# Reshaping a minibinder for a HIT family hydrolase

The target is a diadenosine tetraphosphate hydrolase of the HIT family from Chromatiaceae, possibly one domain of a larger protein. Its site spans two helical stretches and nearby loops, where small and hydrophobic residues lie among charged ones.

Target sequence: MTGFELHPRLAADTHRLAESPDSLLLLMNNALLPWFILVPKTRELELHRLESGMRQRVRDAMDAVAGFLEAEFRPDKLNIATIGNLVPQLHIHMIGRFRHDFCWPNPAWGRPERQVYEAREVARIRAGVRVLPGYAVAI

Starting binder, 64 residues: MSEEEDRRYLYLYMYDRKKKRAYSNRIKRKDYEYLVKLVRLLSKIMPDTKYAFVRPDGEILLEI

Predicted structure:
Amino acid sequence: MTGFELHPRLAADTHRLAESPDSLLLLMNNALLPWFILVPKTRELELHRLESGMRQRVRDAMDAVAGFLEAEFRPDKLNIATIGNLVPQLHIHMIGRFRHDFCWPNPAWGRPERQVYEAREVARIRAGVRVLPGYAVAI
Amino acid sequence: MSEEEDRRYLYLYMYDRKKKRAYSNRIKRKDYEYLVKLVRLLSKIMPDTKYAFVRPDGEILLEI
């Protein structure tokens, strides 16, 4: 999409993992939980307003990322949500949750606990998502 | 500890497009050449599946 720009707050808080024609895939810089963010390349602020073809392709990307989350981190549950109260640009949180994680059973949104990723761990995850459909060229 | 992991292990990532299923496995580095041969054979049977062999530091050794 011509003219798409990632919101500065999302850019600042995340590592860029991959890009497709329809979306960016980000990793929240908080190693306490495997926290992916999928950002559709749109000016629309809500999922239901996406053009139907794009909405299906975004859903397919969500399925692939969820599958990667399950395979890589083996979470007890996934938490998937769009919030947007601080950053209105449409972005979909996809978080692996564990019964032993720092805030179970509470949602992780709004929690202050943080641990930055080691660069090598980010690099390994970035390499792993390259097998997902549509994300063959990242950078 | 991470230097020990770097010497002993690799990661094999796979996505099966037909089943829409991802796989992630930590493999022993000594098994690399054997698994590459196996994966090359499997890729002929399953042409819609992608594979990546990756070092713990993120270096991609091979994509199939």
């Amino acid at each position: 999409m011509t003219g798409f720009e990632l919101h500065p707050r999302l850019a600042a808080d995340t590592h860029r993992l991959a890009e497709s024609p329809d979306s960016l895939l980000l990793l929240m810089n908080n190693a306490l939980l495997p926290w992916f963010i999928l950002v559709p390349k749109t000016r629309e602020l809500e999922l239901h307003r996406l053009e139907s073809g794009m909405r299906q392709r975004v859903r397919d990307a969500m399925d692939a990322v969820a599958g990667f989350l399950e395979a890589e981190f083996r979470p007890d549950k996934l938490n998937i949500a769009t919030i947007g109260n601080l950053v209105p640009q449409l972005h979909i949180h996809m978080i692996g949750r564990f019964r032993h994680d720092f805030c179970w059973p509470n949602p992780a949104w709004g929690r202050p606990e943080r641990q930055v990723y080691e660069a090598r761990e980010v690099a390994r995850i970035r390499a792993g998502v390259r097998v997902l459909p549509g994300y063959a060229v990242a950078i | 500890m991470s230097e020990e992991e770097d010497r002993r292990y690799l990661y094999l990532y796979m996505y099966d497009r037909k089943k829409k299923r991802a796989y992630s496995n930590r493999i022993k580095r000594k098994d690399y050449e054997y698994l590459v041969k196996l994966v090359r054979l499997l890729s002929k049977i399953m042409p819609d599946t992608k594979y990546a062999f990756v070092r713990p530091d993120g270096e991609i050794l091979l994509e199939i």

The binder lays its β-strands across the site, with its first helix beside the target's Arg120. Below, residues numbered 64 or higher are the target's, and lower numbers are the binder's. Each step mutates the parent, the best design so far. All structures and effects come from a model's prediction of the interface, and none is measured.

## Step 1: Y15F and I60V

Tyr15, on the binder's first strand, packs against the target's Ala64, Val131, Leu132 and Pro133. Ile60, in a loop, rests on Ala127 and Arg130.

Computed binding goes down, so the parent stays. Phe15 keeps all four partners, but Val60 no longer reaches Arg130. The shorter side chain may be the cost, though the missing hydroxyl could also matter.

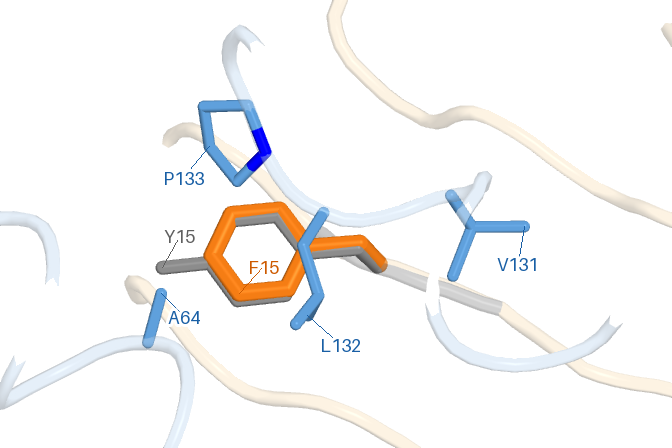
Y15F beside Ala64, Val131, Leu132 and Pro133, with the old side chain gray, the new one orange and target residues blue. The close-ups each come from a single predicted structure, whose polar contacts are dashed; the text goes by what most predictions agree on, which may be fewer bonds.

## Step 2: M1N and A52I

Met1 has no stable contact with the target, and Ala52, on the third strand, only grazes Val131.

The pair is expected to enhance affinity and becomes the parent. Ile52 packs against Arg130 and Val131, and Tyr13 now packs on Arg124. Asn1 makes no lasting contact, so the likelier contributor is isoleucine, covering nonpolar surface that alanine could hardly reach.

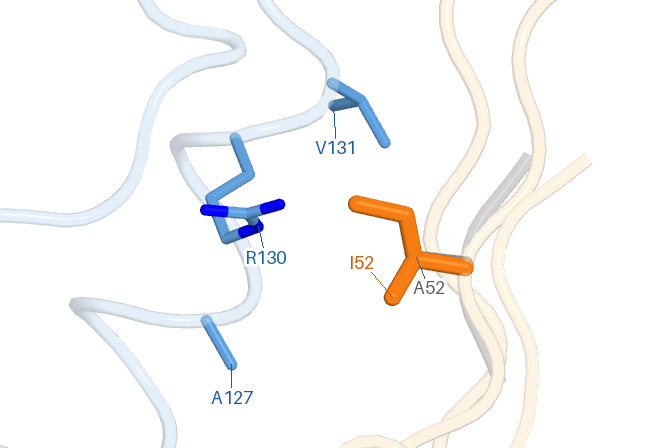
A52I with the target's Ala127, Arg130 and Val131.

## Step 3: A22E and K50N

Ala22, on the second strand, lightly brushes Gly67, Phe68 and Ala71. Lys50, on the third, lies against Val131 and hydrogen-bonds to the backbone of Arg130.

Computed binding drops sharply, and the model cannot place the binder with confidence. Glutamate may be too large and charged for that nonpolar patch, while asparagine lacks lysine's reach.

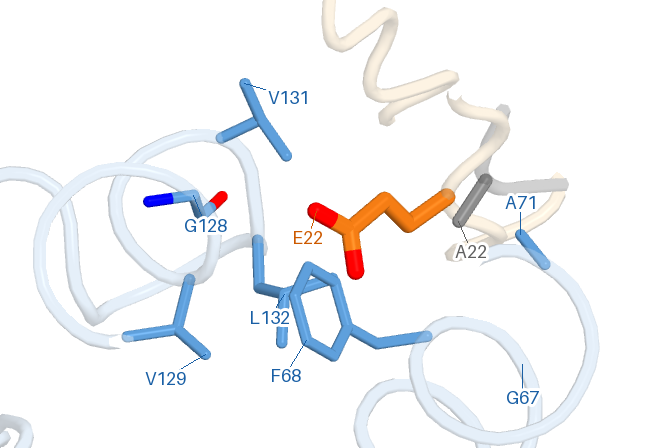
A22E laid onto the parent's pose, near Gly67, Phe68 and Ala71.

## Step 4: Y13K and S24V

Tyr13, on the first strand, touches Phe68, Glu72, Arg124, Gly128 and Val131, and hydrogen-bonds to Arg124. Ser24, on the second, sits against Ala71 and Glu72, hydrogen-bonding to the latter.

These mutations are expected to reduce affinity greatly, and no reliable pose emerges. Lysine probably cannot replace a broad ring, and valine has no hydroxyl to offer Glu72.

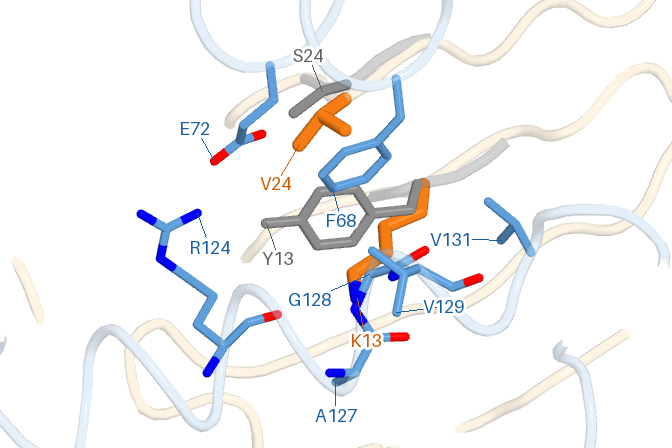
Y13K and S24V on the parent's pose, with Phe68, Glu72, Arg124 and Val131.

## Step 5: D6Q, Y13F and Y15T

Asp6, in the first helix, forms a salt bridge with Arg120. Tyr13 spans both target helices, and Tyr15 covers Val131, Leu132 and Pro133.

The result is a steep fall in computed binding, with the binder's placement uncertain. A charge, a hydrogen-bonding hydroxyl and a ring disappear together, and their effects cannot be separated.

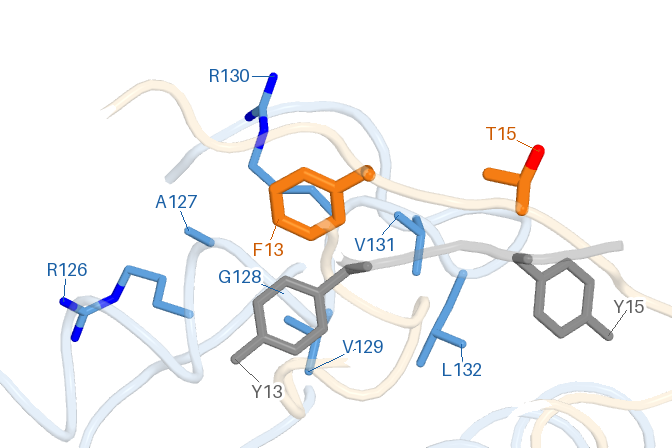
Y13F and Y15T overlaid on the parent's pose, near Gly128, Val131 and Leu132.

## Step 6: Y13R and I52Y

Tyr13 and Ile52 both touch the target's Val131, with the tyrosine also reaching Phe68 and the isoleucine Arg130.

Computed binding goes far down. The binder adopts a different pose, in which Arg13 just skims Ile139 and Tyr52 has no steady partner. The original fit probably accommodates one or both replacements poorly.

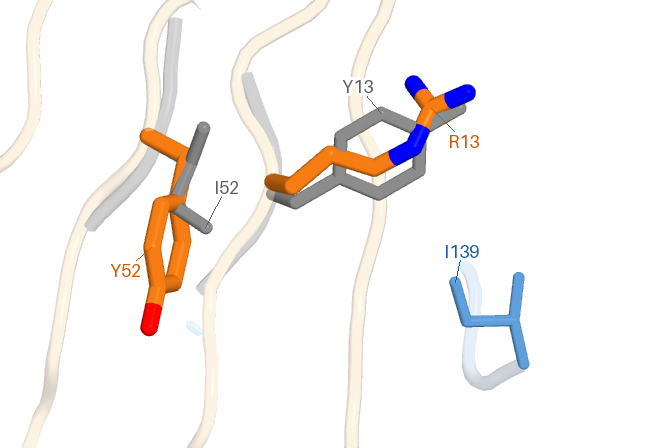
Y13R and I52Y, with the parent laid onto the new pose, near Ile139.

## Step 7: S2N, M14Q and L62A

Ser2, in the first helix, rests against Arg120. Met14, on the first strand, has only a glancing contact with Val131, and Leu62, on the fourth, has no steady one.

Computed binding goes up, and all three mutations carry forward. Asn2, Gln14 and Ala62 keep their predecessors' contact patterns, but the binder's Glu5 gains a salt bridge to Arg120. A small adjustment of the helix may be responsible, though no single mutation can take the credit.

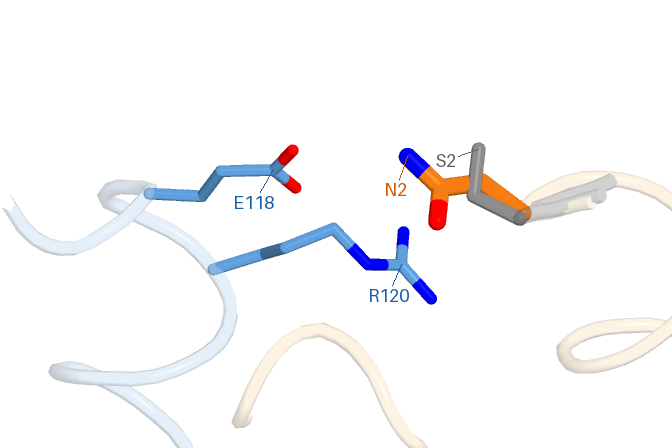
S2N next to the target's Glu118 and Arg120.

## Step 8: Y13E and R55K

In the new parent, Tyr13 keeps its five partners and hydrogen-bonds to both Glu72 and Arg124. Arg55, on the third strand, sits at the fringe of Arg124.

A large reduction in affinity is expected, and the model settles on no dependable pose. R55K is conservative, so suspicion falls on Glu13, which removes the ring and would bring negative charge near Glu72.

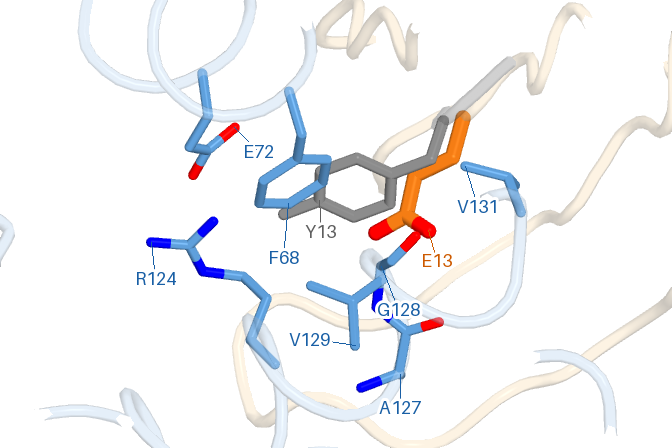
Y13E placed on the parent's pose, among Phe68, Glu72, Arg124 and Val131.

## Step 9: N2Q and Y11F

Asn2 packs against Arg120, and Tyr11, on the first strand, against Arg124.

This combination is expected to reduce affinity. Phe11 retains its contact, but Gln2 hardly meets Arg120 and the Glu5 salt bridge disappears. A looser hold on Arg120 is a plausible cause, although the lost hydroxyl may contribute.

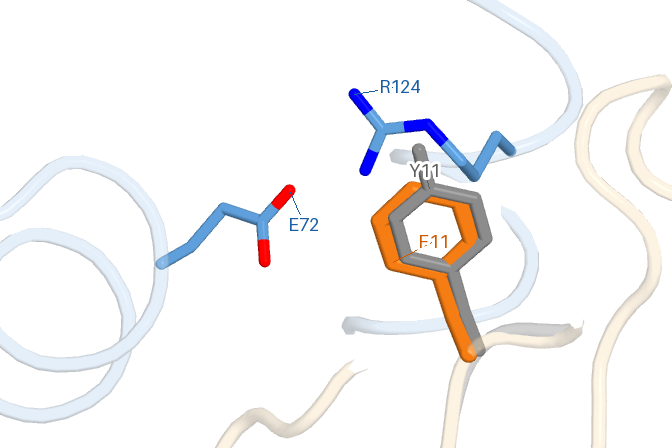
Y11F with the target's Glu72 and Arg124.

## Step 10: K50Q and P56Q

Lys50 lies against Val131, while Pro56, in a loop, makes marginal contact with Arg120 and Arg124.

Computed binding falls heavily. Both glutamines keep those contacts, yet Asn2 and Glu5 lose hold of Arg120. Local packing does not explain the drop. Perhaps the proline's rigidity or the lysine's charge helps position the binder.

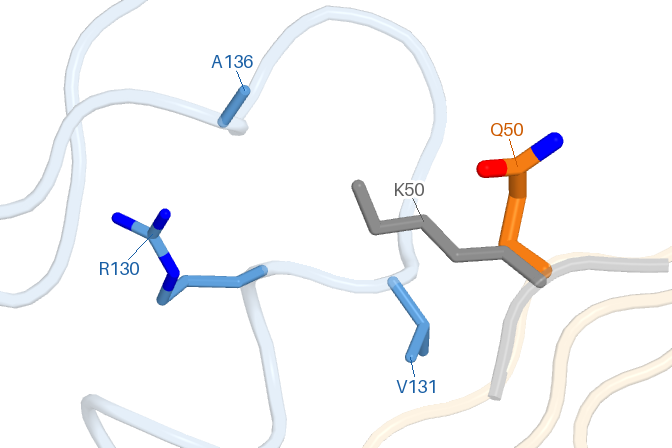
K50Q near Arg130, Val131 and Ala136.

## Step 11: Y11W and Y13R

Both tyrosines pack on the target's Arg124, and Tyr13 also reaches across to Phe68 and Glu72.

Affinity is expected to be much lower, and the predicted pose is unreliable. Arginine at 13 would put a positive charge beside Arg124 and cover the nonpolar surface poorly. Tryptophan's share is unclear from this step.

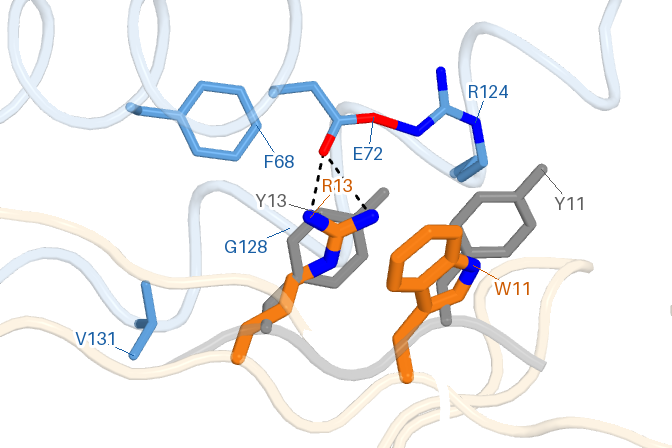
Y13R and Y11W with Phe68, Glu72, Arg124, Gly128 and Val131.

## Step 12: Y11Q and Y15T

Tyr11 leans on Arg124, and Tyr15 on Val131, Leu132 and Pro133.

Computed binding goes down substantially. Gln11 only brushes Glu72, and Tyr13 stops packing on Arg124. Thr15 hydrogen-bonds to the backbone of Val131 and still touches Val131 and Leu132, but misses Pro133. One new hydrogen bond apparently cannot repay the loss of two rings.

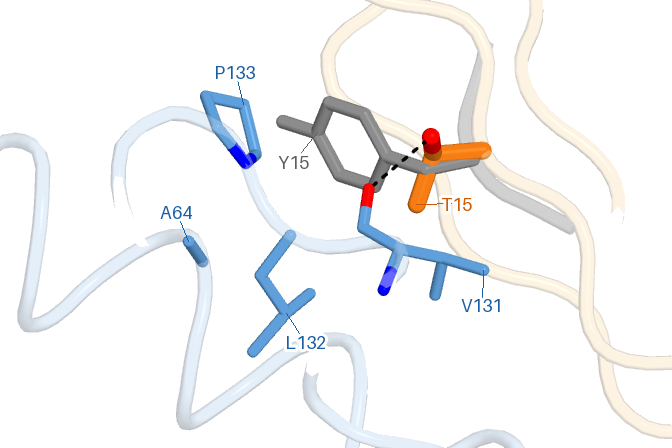
Y15T beside Ala64, Val131, Leu132 and Pro133.

## Step 13: D6E, D57I and I60K

Asp6 forms its salt bridge with Arg120, and the loop residue Asp57 packs against the same arginine. Ile60 covers Ala127.

The trio is expected to reduce affinity. Glu6 and Lys60 make no stable contacts, and Ile57 merely grazes Arg120 and Ala123. Asn2 gains a hydrogen bond to Arg120, but Glu63 loses its salt bridge to Arg130. Keeping a charge seems insufficient when the side chain's length changes.

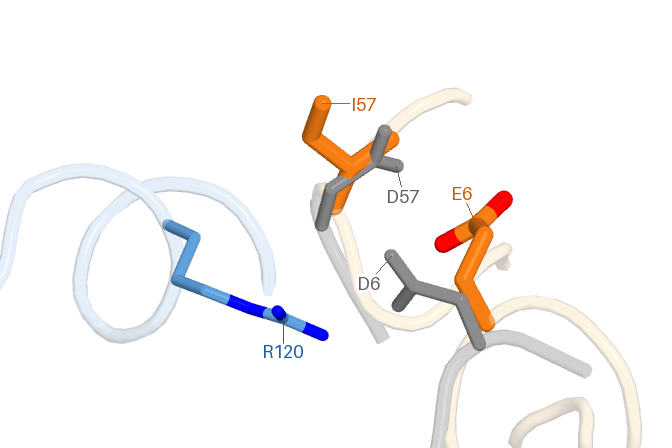
D57I and D6E around the target's Arg120.

## Step 14: Y11E, Y13H and Y15F

These three tyrosines line the first strand, running from the target's Arg124 past Phe68 to Pro133.

Computed binding declines steeply. Glu11 lands near the like-charged Glu72, and His13 keeps Phe68, Gly128 and Val131 but neither hydrogen bond. Phe15 retains its contacts and adds Ala64, while Glu5 and Asp57 let go of Arg120. Repulsion and lost hydrogen bonds probably both contribute.

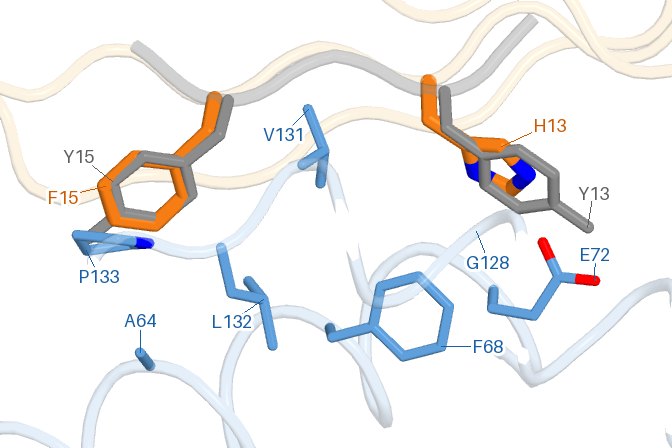
Y13H and Y15F with Ala64, Phe68, Glu72, Val131 and Pro133.

## Step 15: N2S and I52Y

Asn2, which returns here to the starting serine, touches Arg120. Ile52 packs against Arg130 and Val131.

The mutations are expected to reduce affinity markedly. Both new residues keep the same partners, but the salt bridge between Glu63 and Arg130 is gone. Serine served in earlier parents, so the bulky tyrosine is the stronger suspect, perhaps crowding Arg130.

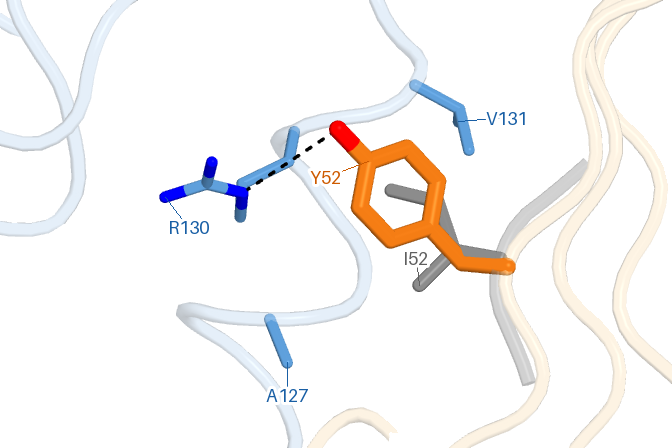
I52Y against Ala127, Arg130 and Val131.

## Step 16: R17N, S24N and E63S

Arg17, in a loop, has no regular partner. Ser24 packs on Ala71 and Glu72 and hydrogen-bonds to Glu72, while Glu63, on the fourth strand, pairs with Arg130.

Down goes computed binding. Asn24 preserves the hydrogen bond without the packing, Ser63 loses the salt bridge, and Asp57 leaves Arg120. Asn17 brushes Pro133 and Tyr15 picks up Ala64, but these gains appear too small to compensate.

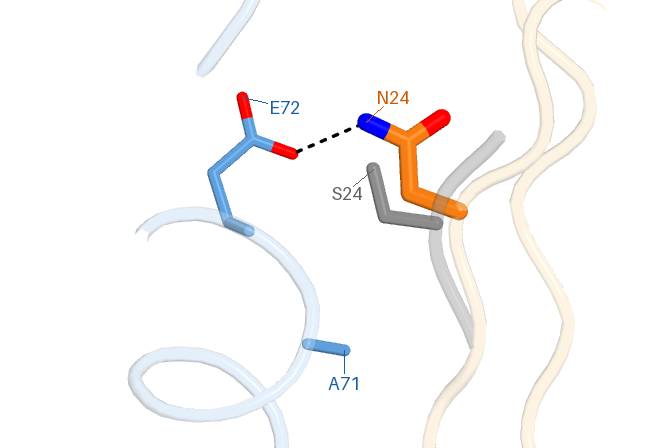
S24N with the target's Ala71 and Glu72.

## Step 17: R7D, Y11W and S24V

Arg7, in the first helix, makes no lasting contact. Tyr11 rests on Arg124, and Ser24 on Ala71 and Glu72.

Affinity is expected to decrease. Asp7 finds no partner, and Trp11 and Val24 keep their packing, but the hydrogen bond from position 24 is lost. Tyr13 also stops packing on Arg124, and Asp57 on Arg120. The milder decline suggests that replacing Tyr13 did much of the damage in steps 4 and 11.

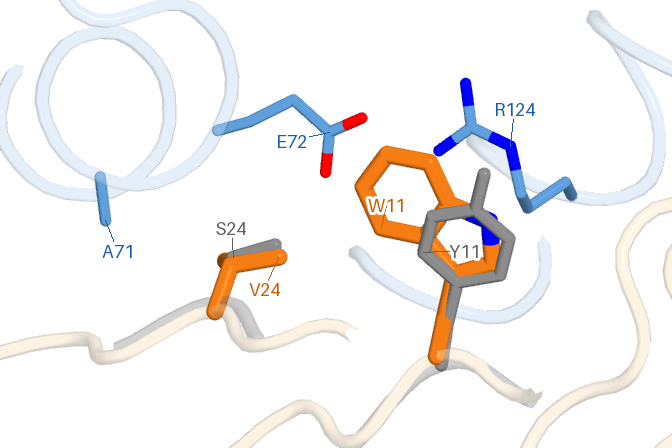
S24V and Y11W near Ala71, Glu72 and Arg124.

## The resulting design

The best design is the one from step 7, carrying M1N, S2N, M14Q, A52I and L62A. Its computed binding is far above the start's, and its interface is predicted with confidence.

Final binder: NNEEEDRRYLYLYQYDRKKKRAYSNRIKRKDYEYLVKLVRLLSKIMPDTKYIFVRPDGEILAEI

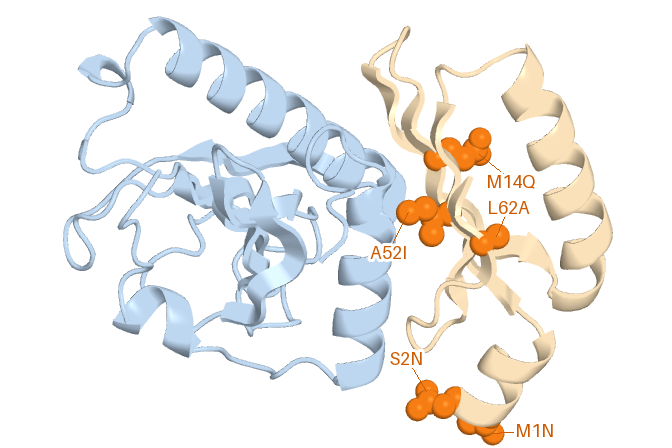
The final complex, with the target pale blue, the binder pale orange and side chains that differ from the start as orange spheres.

## What this target wants

The predictions favor three tyrosines on the binder's first strand. Tyr13 appears central, covering the target's Phe68, Gly128 and Val131 while hydrogen-bonding to Glu72 and Arg124. Every variant replacing it fares far worse, though each carries other mutations too. Tyr11 adds packing on Arg124, and Tyr15 on Val131 through Pro133.

Around them, the model prefers medium-sized hydrophobic side chains: Ile52 against Arg130 and Val131, and Val54 and Ile60 over Ala127. It also favors keeping Lys50 beside Val131 and a small hydrogen-bonding residue, Ser24, at Glu72. Acidic residues suit the flanking arginines, with Glu5 and Asp6 pairing with Arg120 and Glu63 with Arg130, while Asn2 and Asp57 add packing on Arg120.

The computed results argue against charged residues at binder position 13, glutamate at 11 or 22, threonine at 15 and tyrosine at 52. They also counsel care with modest substitutions, which can preserve their own contacts while a salt bridge vanishes elsewhere.